Substitutions in an antibody Fv modelled against a Streptomyces single-stranded DNA-binding protein

The target was a single-stranded DNA-binding protein from Streptomyces, possibly a single domain of it.

Target sequence: MNDTLVTIVGNVATGVEYRETPAGGMARFRFAVTARRWDRERSAWADGHTSFYTVNAWRQLGANLAASVAVGEPLVVHGRLRVREEPADGRDGPRRTFVDIEAVAAGHDLTRGTAAFRRGGGKRQSEHLVTERRSEGSSPAPEPVPT

Starting Fv, with VH and VL each numbered sequentially: VH: QVQLQESGAELVRPGASVKLSCKASGYSFTSRSINWVKQRPGQGLEWIGNINSSYGRTNYNQKFKDKATLTVDKSSNTAYIQLSSPTSEDSAVYYCTRDGFDITYWGQGTTLTVSA VL: DIQLTQSPALMSASPGEKVTMTCSASSSVNVVYWYQQKPRSSPKPWIYLASQLASGVPARFSGSGSGTSYSLTISSMEAEDAATYYCQQYKSRRATFGGGTKLELK

A model of the two together, with the target as the first chain:
Amino acid sequence: MNDTLVTIVGNVATGVEYRETPAGGMARFRFAVTARRWDRERSAWADGHTSFYTVNAWRQLGANLAASVAVGEPLVVHGRLRVREEPADGRDGPRRTFVDIEAVAAGHDLTRGTAAFRRGGGKRQSEHLVTERRSEGSSPAPEPVPT
Amino acid sequence: QVQLQESGAELVRPGASVKLSCKASGYSFTSRSINWVKQRPGQGLEWIGNINSSYGRTNYNQKFKDKATLTVDKSSNTAYIQLSSPTSEDSAVYYCTRDGFDITYWGQGTTLTVSA
Amino acid sequence: DIQLTQSPALMSASPGEKVTMTCSASSSVNVVYWYQQKPRSSPKPWIYLASQLASGVPARFSGSGSGTSYSLTISSMEAEDAATYYCQQYKSRRATFGGGTKLELK
Repeated sequence: MNDTLVTIVGNVATGVEYRETPAGGMARFRFAVTARRWDRERSAWADGHTSFYTVNAWRQLGANLAASVAVGEPLVVHGRLRVREEPADGRDGPRRTFVDIEAVAAGHDLTRGTAAFRRGGGKRQSEHLVTERRSEGSSPAPEPVPT
Repeated sequence: QVQLQESGAELVRPGASVKLSCKASGYSFTSRSINWVKQRPGQGLEWIGNINSSYGRTNYNQKFKDKATLTVDKSSNTAYIQLSSPTSEDSAVYYCTRDGFDITYWGQGTTLTVSA
Repeated sequence: DIQLTQSPALMSASPGEKVTMTCSASSSVNVVYWYQQKPRSSPKPWIYLASQLASGVPARFSGSGSGTSYSLTISSMEAEDAATYYCQQYKSRRATFGGGTKLELK
């Protein structure tokens, strides 16, 4: 209802952990988002700050992410932002801020490479060469973008 | 408990193809990628490549793309590295690894010796 | 591909000394890991995400850096810290390791 929805673009920073829970399958991984900014003094793009997020994904999305992505791969992730503040060691130590994304959708960032689509489903699917139509969208034109 | 059990030491002649294995346990094999890493005696670590255990998609270090072939067998939870036309330069310890949420899990390594 | 250069290649420290080693990337990277390796053992995860200590790593270790420049620091050298330390990065589906820094007890 009062969710903060965000879209983040970056790279998988750690391996995808996937496990079954009573609430369904769950995947999680760390995700690195590095800001790019125009440096006027140098007339060039430069890397700014890198932010780390924890991405959580449930059920079929979680399973598909675990099967599809590895460390270093470029993704676009759309989801619900959660911000928590907890003691780092579970004692009265300094409080730490943790930033989670509850993923609603995710995909490979095709500005950084190509991806092969495999049709999934609610149950086990064995798809041979079922025509891979552009239901996953067209390949984007290779236009220069700031990165 | 996550474990990566690698095959035993191998001694081969130059040119004789060799295949090393890495059997995974303690997690869902198809939910992770397996990396392979080379270390020559007294030298540093070289990333060879990785393979997605679910679909078999590979990424290779350019140095190794004509030397190494990575495969998986989902039915046995085993990843493989095959080295073509080995030379003395391929004598090394070969590690398999699996990236985790916070840590990377390492096998104990397989020593390959290529001798005339 | 991104090259990681670790400096120094070899260093010594006495017990209690502060130790700092560096890992420089040829271009900006998003993720840096550090590994500790002792002779006849596989590398052990040590620091992940540039600054987070792996489980069981002593608090005297720290990691910092961003972009192209990263470091591993030991606030007070202990004998058990003598090892080779490797940095690693992942970017664009590819990984590379630095050449390593061998740290010896003086």

All structures and effects on binding described here are estimates from a prediction model, and none was measured.

The first variant had leucine in place of VL Tyr90, and its predicted binding was reduced relative to the starting design. Leucine in this CDR-L3 position still lay against target Val71, as tyrosine had, but the Fv shifted and VL Leu49 lost contact with target Thr14. A flat aromatic ring may support this part of the interface better than a smaller, branched side chain. The starting design remained the parent, the best design so far and the basis for further substitutions.

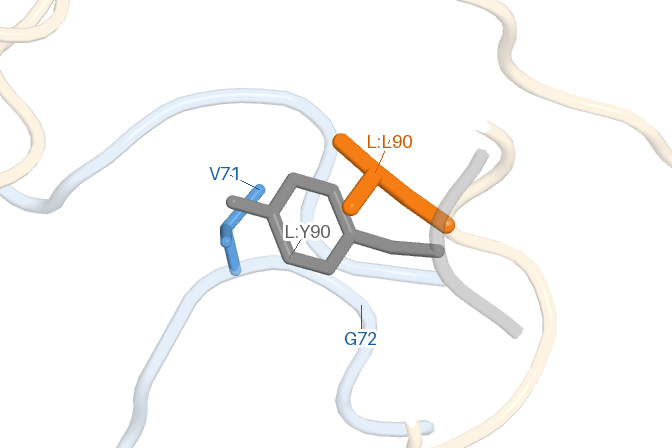
Leucine (orange) in place of VL Tyr90 (gray), with target Val71 and Gly72 (blue). The close-ups each come from a single predicted structure, whose polar contacts are dashed; only those that persist from model to model count as bonds in the text.

Histidine in place of VH Arg57, leucine in place of VH Asn59 and leucine in place of VL Asn30 together scored far below the parent. The model could no longer place the Fv with confidence. In the parent, Arg57 had hydrogen-bonded to the backbone of target Ser68 and Asn30 to target Thr34, while Asn59 had made no consistent contact. Histidine has less reach than arginine, and a leucine side chain cannot form hydrogen bonds, so both bonds may have been lost. No single substitution could be blamed, and all were discarded.

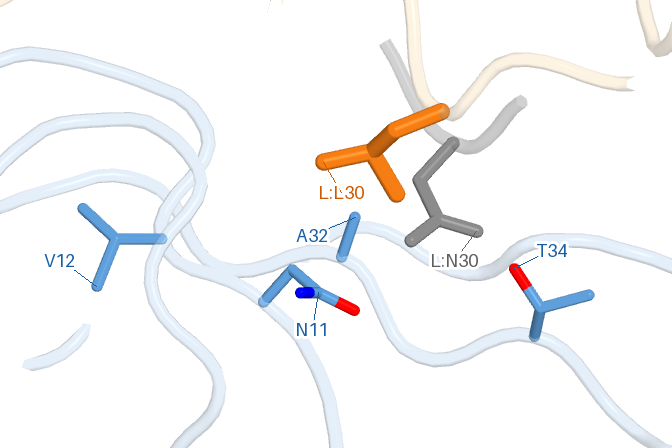
Leucine in place of VL Asn30, with target Asn11, Val12, Ala32 and Thr34.

With lysine in place of VL Arg93, predicted binding was essentially unchanged. Lysine kept the positive charge and the contact with target Glu73, but lacked arginine's hydrogen bond to the backbone of target Thr114. The pose moved, and VH Arg32 gained a hydrogen bond to the backbone of target Tyr18. The bond to Thr114 therefore appeared dispensable or replaceable, and the parent was kept.

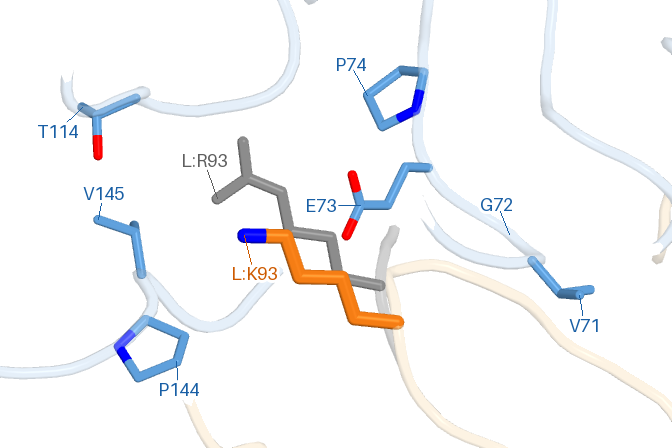
Lysine in place of VL Arg93, with target residues including Glu73, Pro74 and Thr114.

A variant with methionine in place of VH Tyr55, glutamate in place of VH Phe101 and tryptophan in place of VH Tyr105 was predicted to bind far worse and was dropped. It gave no reliable pose. Phe101, in CDR-H3, had nestled among target Glu17, Arg28, Phe29, Arg30 and Thr54, with its backbone hydrogen-bonded to Thr14 and Glu17. Tyr55 had rested on target Ala67 and Arg118, and Tyr105 had only grazed Glu17. Exchanging a well-packed ring for a negative charge near Glu17 was a plausible cause, although the variant did not isolate it.

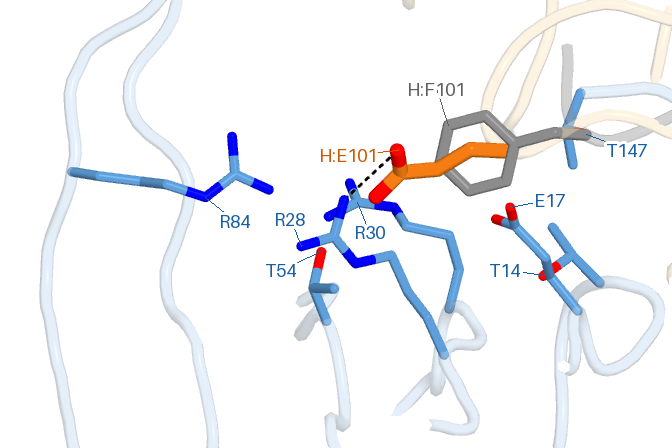
Glutamate in place of VH Phe101, with target residues including Glu17, Arg28, Arg30 and Thr54.

Isoleucine in place of VL Val31 improved predicted binding. Both residues sat against target Ala13 from CDR-L1, and the extra methylene group may have filled the space beside this small nonpolar residue more fully. The pose also adjusted, so that target Arg30 lost its salt bridge with VH Asp102 and gained a hydrogen bond with VL Gln52. The benefit may thus have been partly indirect. This variant became the parent.

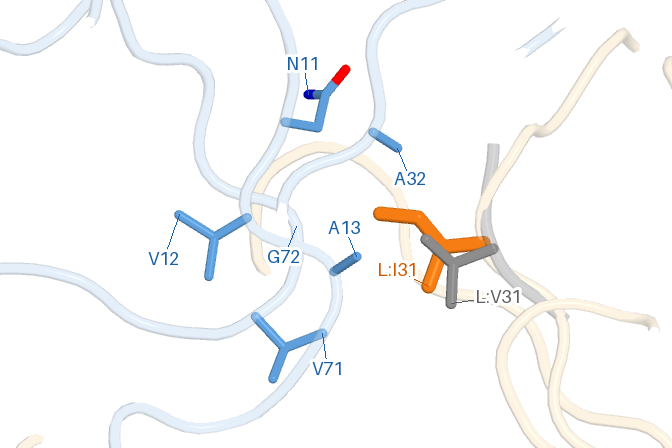
Isoleucine in place of VL Val31, with target residues including Asn11, Val12 and Ala13.

Alanine in place of VL Leu49 greatly reduced predicted binding. The leucine, in CDR-L2, had contacted target Ala13, Thr14, Arg30 and Phe52, and without it the model found no dependable arrangement of the complex. A methyl group presumably could not span that patch. Because this was the only substitution, the result identified Leu49 as a key residue, and it was retained.

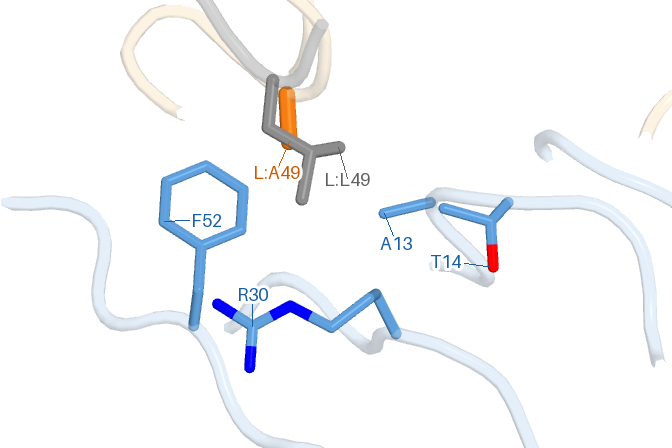
Alanine in place of VL Leu49, with target Ala13, Thr14, Arg30 and Phe52.

The next variant combined tyrosine in place of VH Phe101, histidine in place of VL Asn30 and proline in place of VL Ile31, and it scored far below the parent. Its position on the target was uncertain. Tyrosine added a hydroxyl to the ring that had fitted among target Arg28, Phe29 and Arg30, and histidine replaced the amide that had bonded to target Thr34. Proline removed the isoleucine beside target Ala13 and would have constrained the CDR-L1 backbone. Any of these could have been responsible, and none was carried forward.

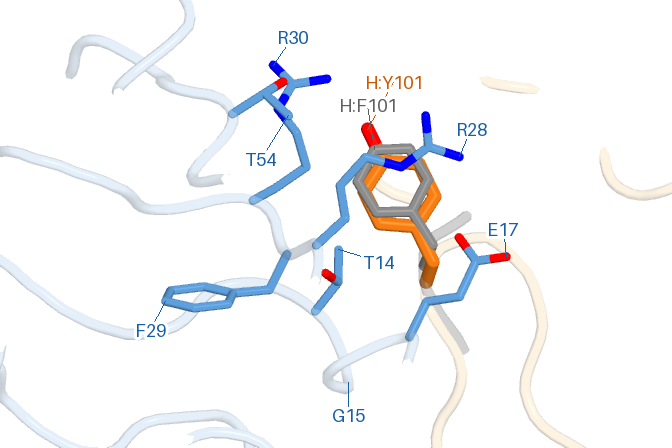
Tyrosine in place of VH Phe101, with target residues including Arg28, Phe29, Arg30 and Thr54.

Asparagine in place of VH Arg32 was predicted to bind better. The arginine, in CDR-H1, had hydrogen-bonded to the backbone of target Val16 and lain along Val16 and Glu17. In the shifted pose, asparagine made only a glancing contact with target Ala66. These contacts did not explain the gain, though a shorter, neutral side chain may have let the Fv settle more favorably. The variant became the parent.

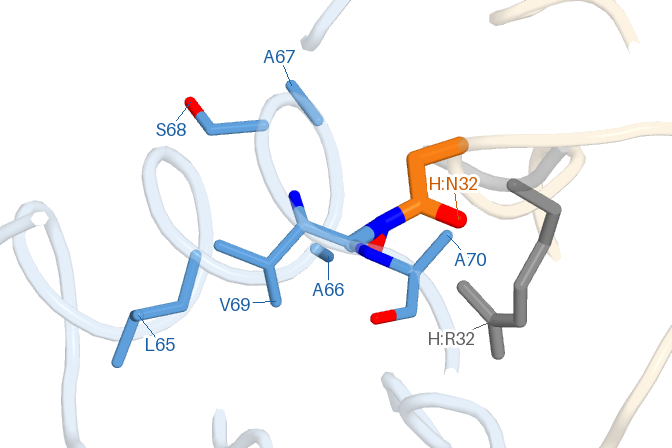
Asparagine in place of VH Arg32, with the old binder laid onto the new pose and target residues Leu65 to Ala70 drawn.

Aspartate in place of VL Ser92 left predicted binding about the same. Serine had merely brushed target Gly72, whereas aspartate formed a salt bridge with target Arg112. The charges were complementary, but the cost of removing water from them may have offset their attraction. The parent was not replaced.

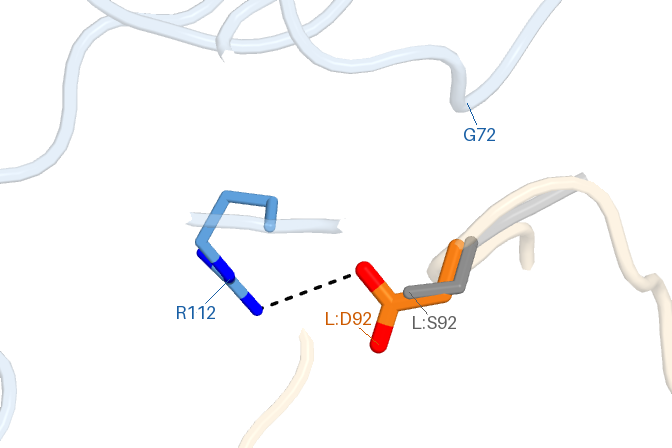
Aspartate in place of VL Ser92, with target Gly72 and Arg112.

Phenylalanine in place of VL Tyr90, aspartate in place of VL Ser92 and glycine in place of VL Arg93 together scored above the parent. Phe90 kept an aromatic ring on target Val71, and Asp92 again paired with target Arg112. The contact between Arg93 and target Glu73 was gone, but the backbones of Asp92 and Gly93 now both hydrogen-bonded to the backbone of target Gly72. Elsewhere, VL Ile31 gained contact with target Asn11, and VL Lys91 came near Arg112, a potentially repulsive pairing. The flexibility of glycine may have let CDR-L3 approach the target backbone more closely. Aspartate alone had made little difference, so the gain seemed to need at least one of the other substitutions, but their shares could not be separated. All three passed into the new parent.

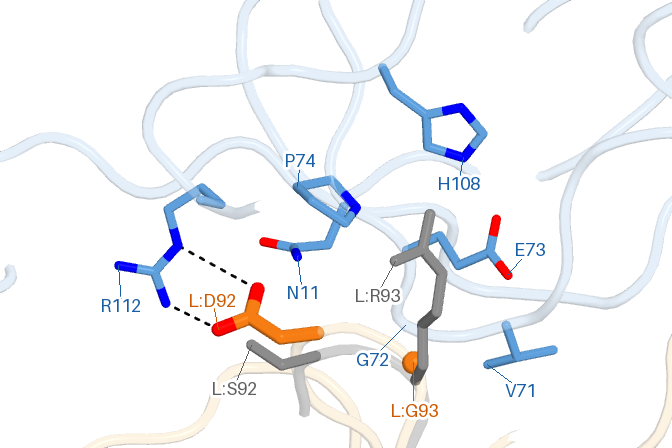
Glycine in place of VL Arg93 and aspartate in place of VL Ser92, with target residues including Val71, Gly72, Glu73 and Arg112.

Predicted binding was little changed by threonine in place of VH Tyr55. The tyrosine, in CDR-H2, had covered target Ala67 and Arg118, while threonine only just reached Arg118. Also lost were the hydrogen bonds from VH Arg57 to target Ser68 and from VL Gly93 to target Gly72, and the contact of VL Asn30 with target Thr50. The contacts did not explain why these losses cost so little, but neither the ring nor those interactions appeared essential. The parent was kept.

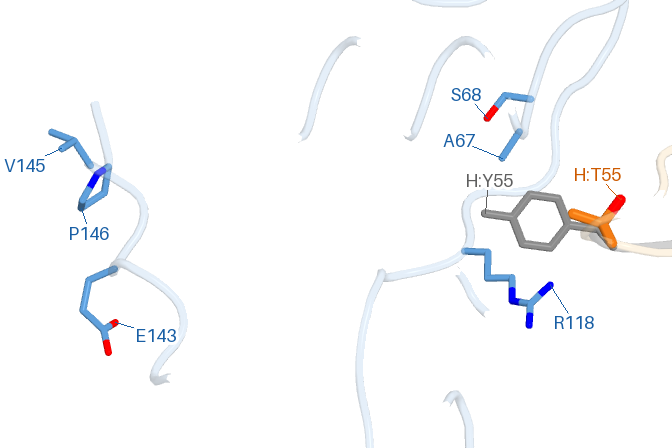
Threonine in place of VH Tyr55, with target residues including Ala67, Ser68 and Arg118.

A variant with threonine in place of VH Ile103 scored level with the parent and was not adopted. Neither residue made a consistent contact with the target. Although the position belonged to CDR-H3, a smaller and more polar side chain there apparently had little bearing on the interface.

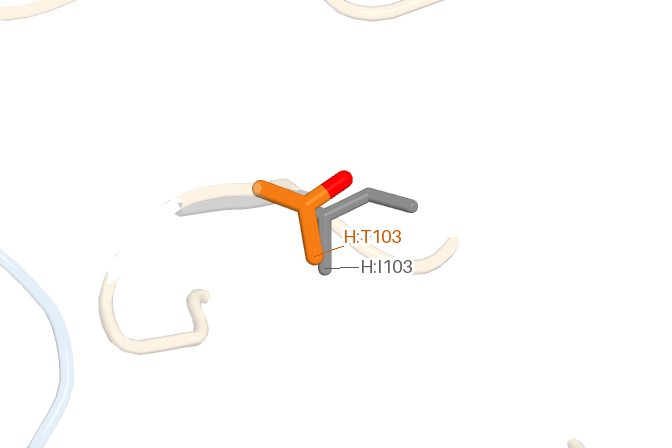
Threonine in place of VH Ile103, with no target residue near enough to be drawn.

Asparagine in place of VL Ile31 was predicted to bind worse. Isoleucine had contacted target Asn11 and Ala13, whereas asparagine lay against target Phe52 in a shifted pose. VL Asn30 moved from target Thr50 to Asn11 and Ala32, and the backbone of VH Phe101 regained a hydrogen bond to target Thr14, but VL Gln52 lost its bond to target Arg30. A polar amide was probably a poor replacement for a nonpolar side chain beside Ala13, and isoleucine was retained.

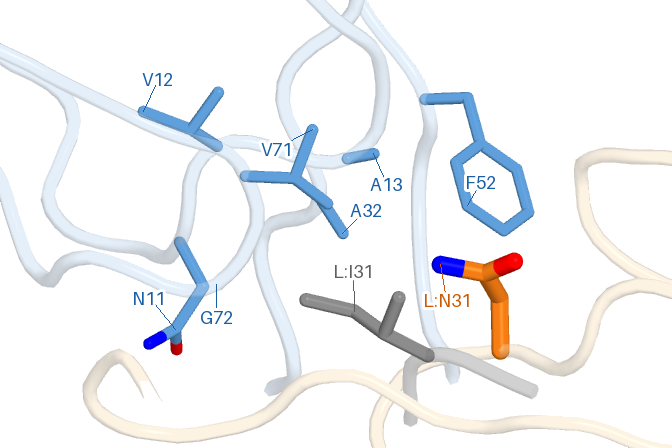
Asparagine in place of VL Ile31, with target residues including Asn11, Ala13 and Phe52.

Valine in place of VH Asn52 made no appreciable difference to predicted binding. The asparagine had hydrogen-bonded to the backbone of target Ala67, and valine instead rested on target Ser68. As the pose moved, VH Ser54 took over the bond to Ala67, which may have compensated. VH Asn32 lost a hydrogen bond that it made in the parent to the backbone of target Val16. The substitution was not carried forward.

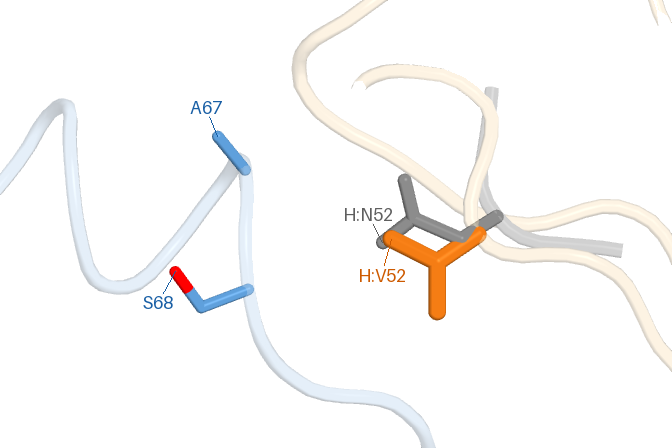
Valine in place of VH Asn52, with target Ala67 and Ser68.

With tryptophan in place of VL Ile31, predicted binding was reduced. The large ring kept isoleucine's contacts with target Asn11 and Ala13 and extended to Val12, Ala32 and Phe52, while the neighboring VL Asn30 lost contact with target Thr50. Touching more of the target was therefore not sufficient. Taken with the valine and asparagine results, this suggested that the site suited a nonpolar side chain of moderate size. The parent stood.

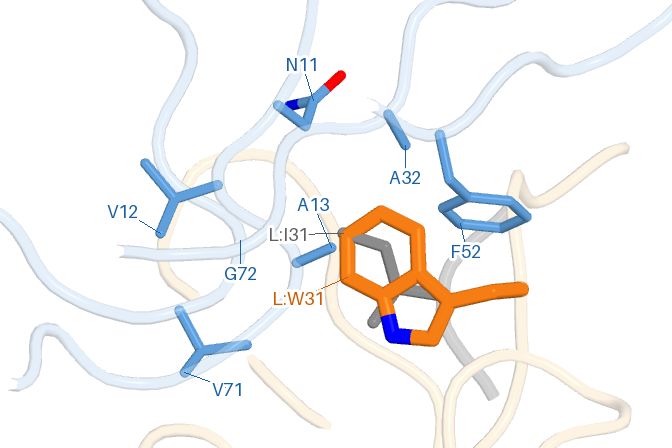
Tryptophan in place of VL Ile31, with target residues including Asn11, Val12, Ala13, Ala32 and Phe52.

Asparagine in place of VH Arg98, aspartate in place of VL Ile31 and valine in place of VL Gly93 together scored below the parent. Arg98, which had formed a salt bridge with target Glu17 in the starting design, by now only skimmed Val16, and asparagine made no consistent contact. Asp31 left target Asn11 and Ala13 for Phe52. The pose shifted, with the same changes at VL Asn30 and VH Phe101 as had accompanied asparagine at VL position 31. Val93 touched target Glu73 but lacked glycine's backbone bond to Gly72. The resemblance to the Asn31 variant pointed to aspartate as a contributor, without establishing it. These substitutions were discarded.

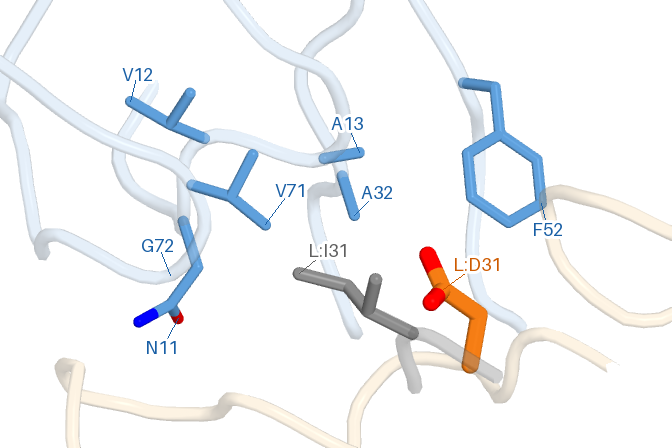
Aspartate in place of VL Ile31, with target residues including Asn11, Ala13 and Phe52.

The best design overall was the parent that carried VH Asn32 and VL Ile31, Phe90, Asp92 and Gly93. It was predicted to bind far better than the starting design, and its interface was modelled with confidence.

Final Fv: VH: QVQLQESGAELVRPGASVKLSCKASGYSFTSNSINWVKQRPGQGLEWIGNINSSYGRTNYNQKFKDKATLTVDKSSNTAYIQLSSPTSEDSAVYYCTRDGFDITYWGQGTTLTVSA VL: DIQLTQSPALMSASPGEKVTMTCSASSSVNIVYWYQQKPRSSPKPWIYLASQLASGVPARFSGSGSGTSYSLTISSMEAEDAATYYCQQFKDGRATFGGGTKLELK

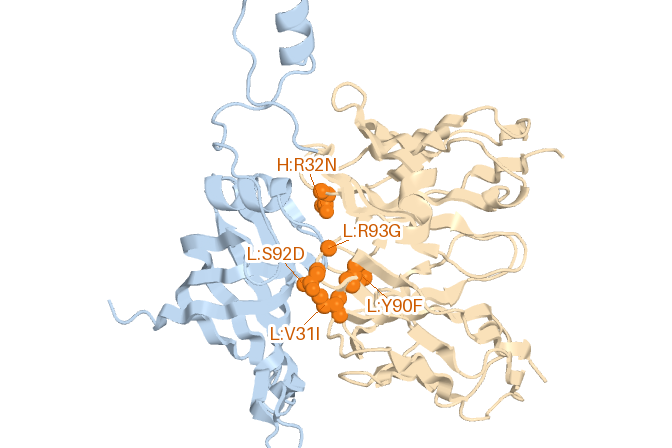
The whole final complex, with the target in pale blue, the Fv in pale orange and the side chains that differ from the start as orange spheres.

Overall, the predictions favored well-fitted nonpolar side chains supported by hydrogen bonds to the target backbone. The clearest preferences were for leucine at VL position 49, across target Ala13, Thr14, Arg30 and Phe52, and for isoleucine at VL position 31, against Asn11 and Ala13. An aromatic ring at VL position 90 suited target Val71. The favored CDR-L3 also had Asp92 and Gly93 bonded to the backbone of target Gly72, although this benefit was seen only in combination with Phe90. At VH position 32, asparagine was preferred to arginine and bonded to the backbone of target Val16 in the final model. VH Phe101, against target Arg28, Phe29, Arg30 and Thr54, and VL Asn30, bonded to target Thr34, appeared worth preserving, though each was changed only alongside other residues. VH positions 52, 55 and 103 tolerated the single substitutions tried, and a salt bridge to target Arg112 brought no predicted gain alone. The predictions argued against shortening VL Leu49, exchanging the ring at VL position 90 for leucine, and placing a polar or very bulky side chain at VL position 31.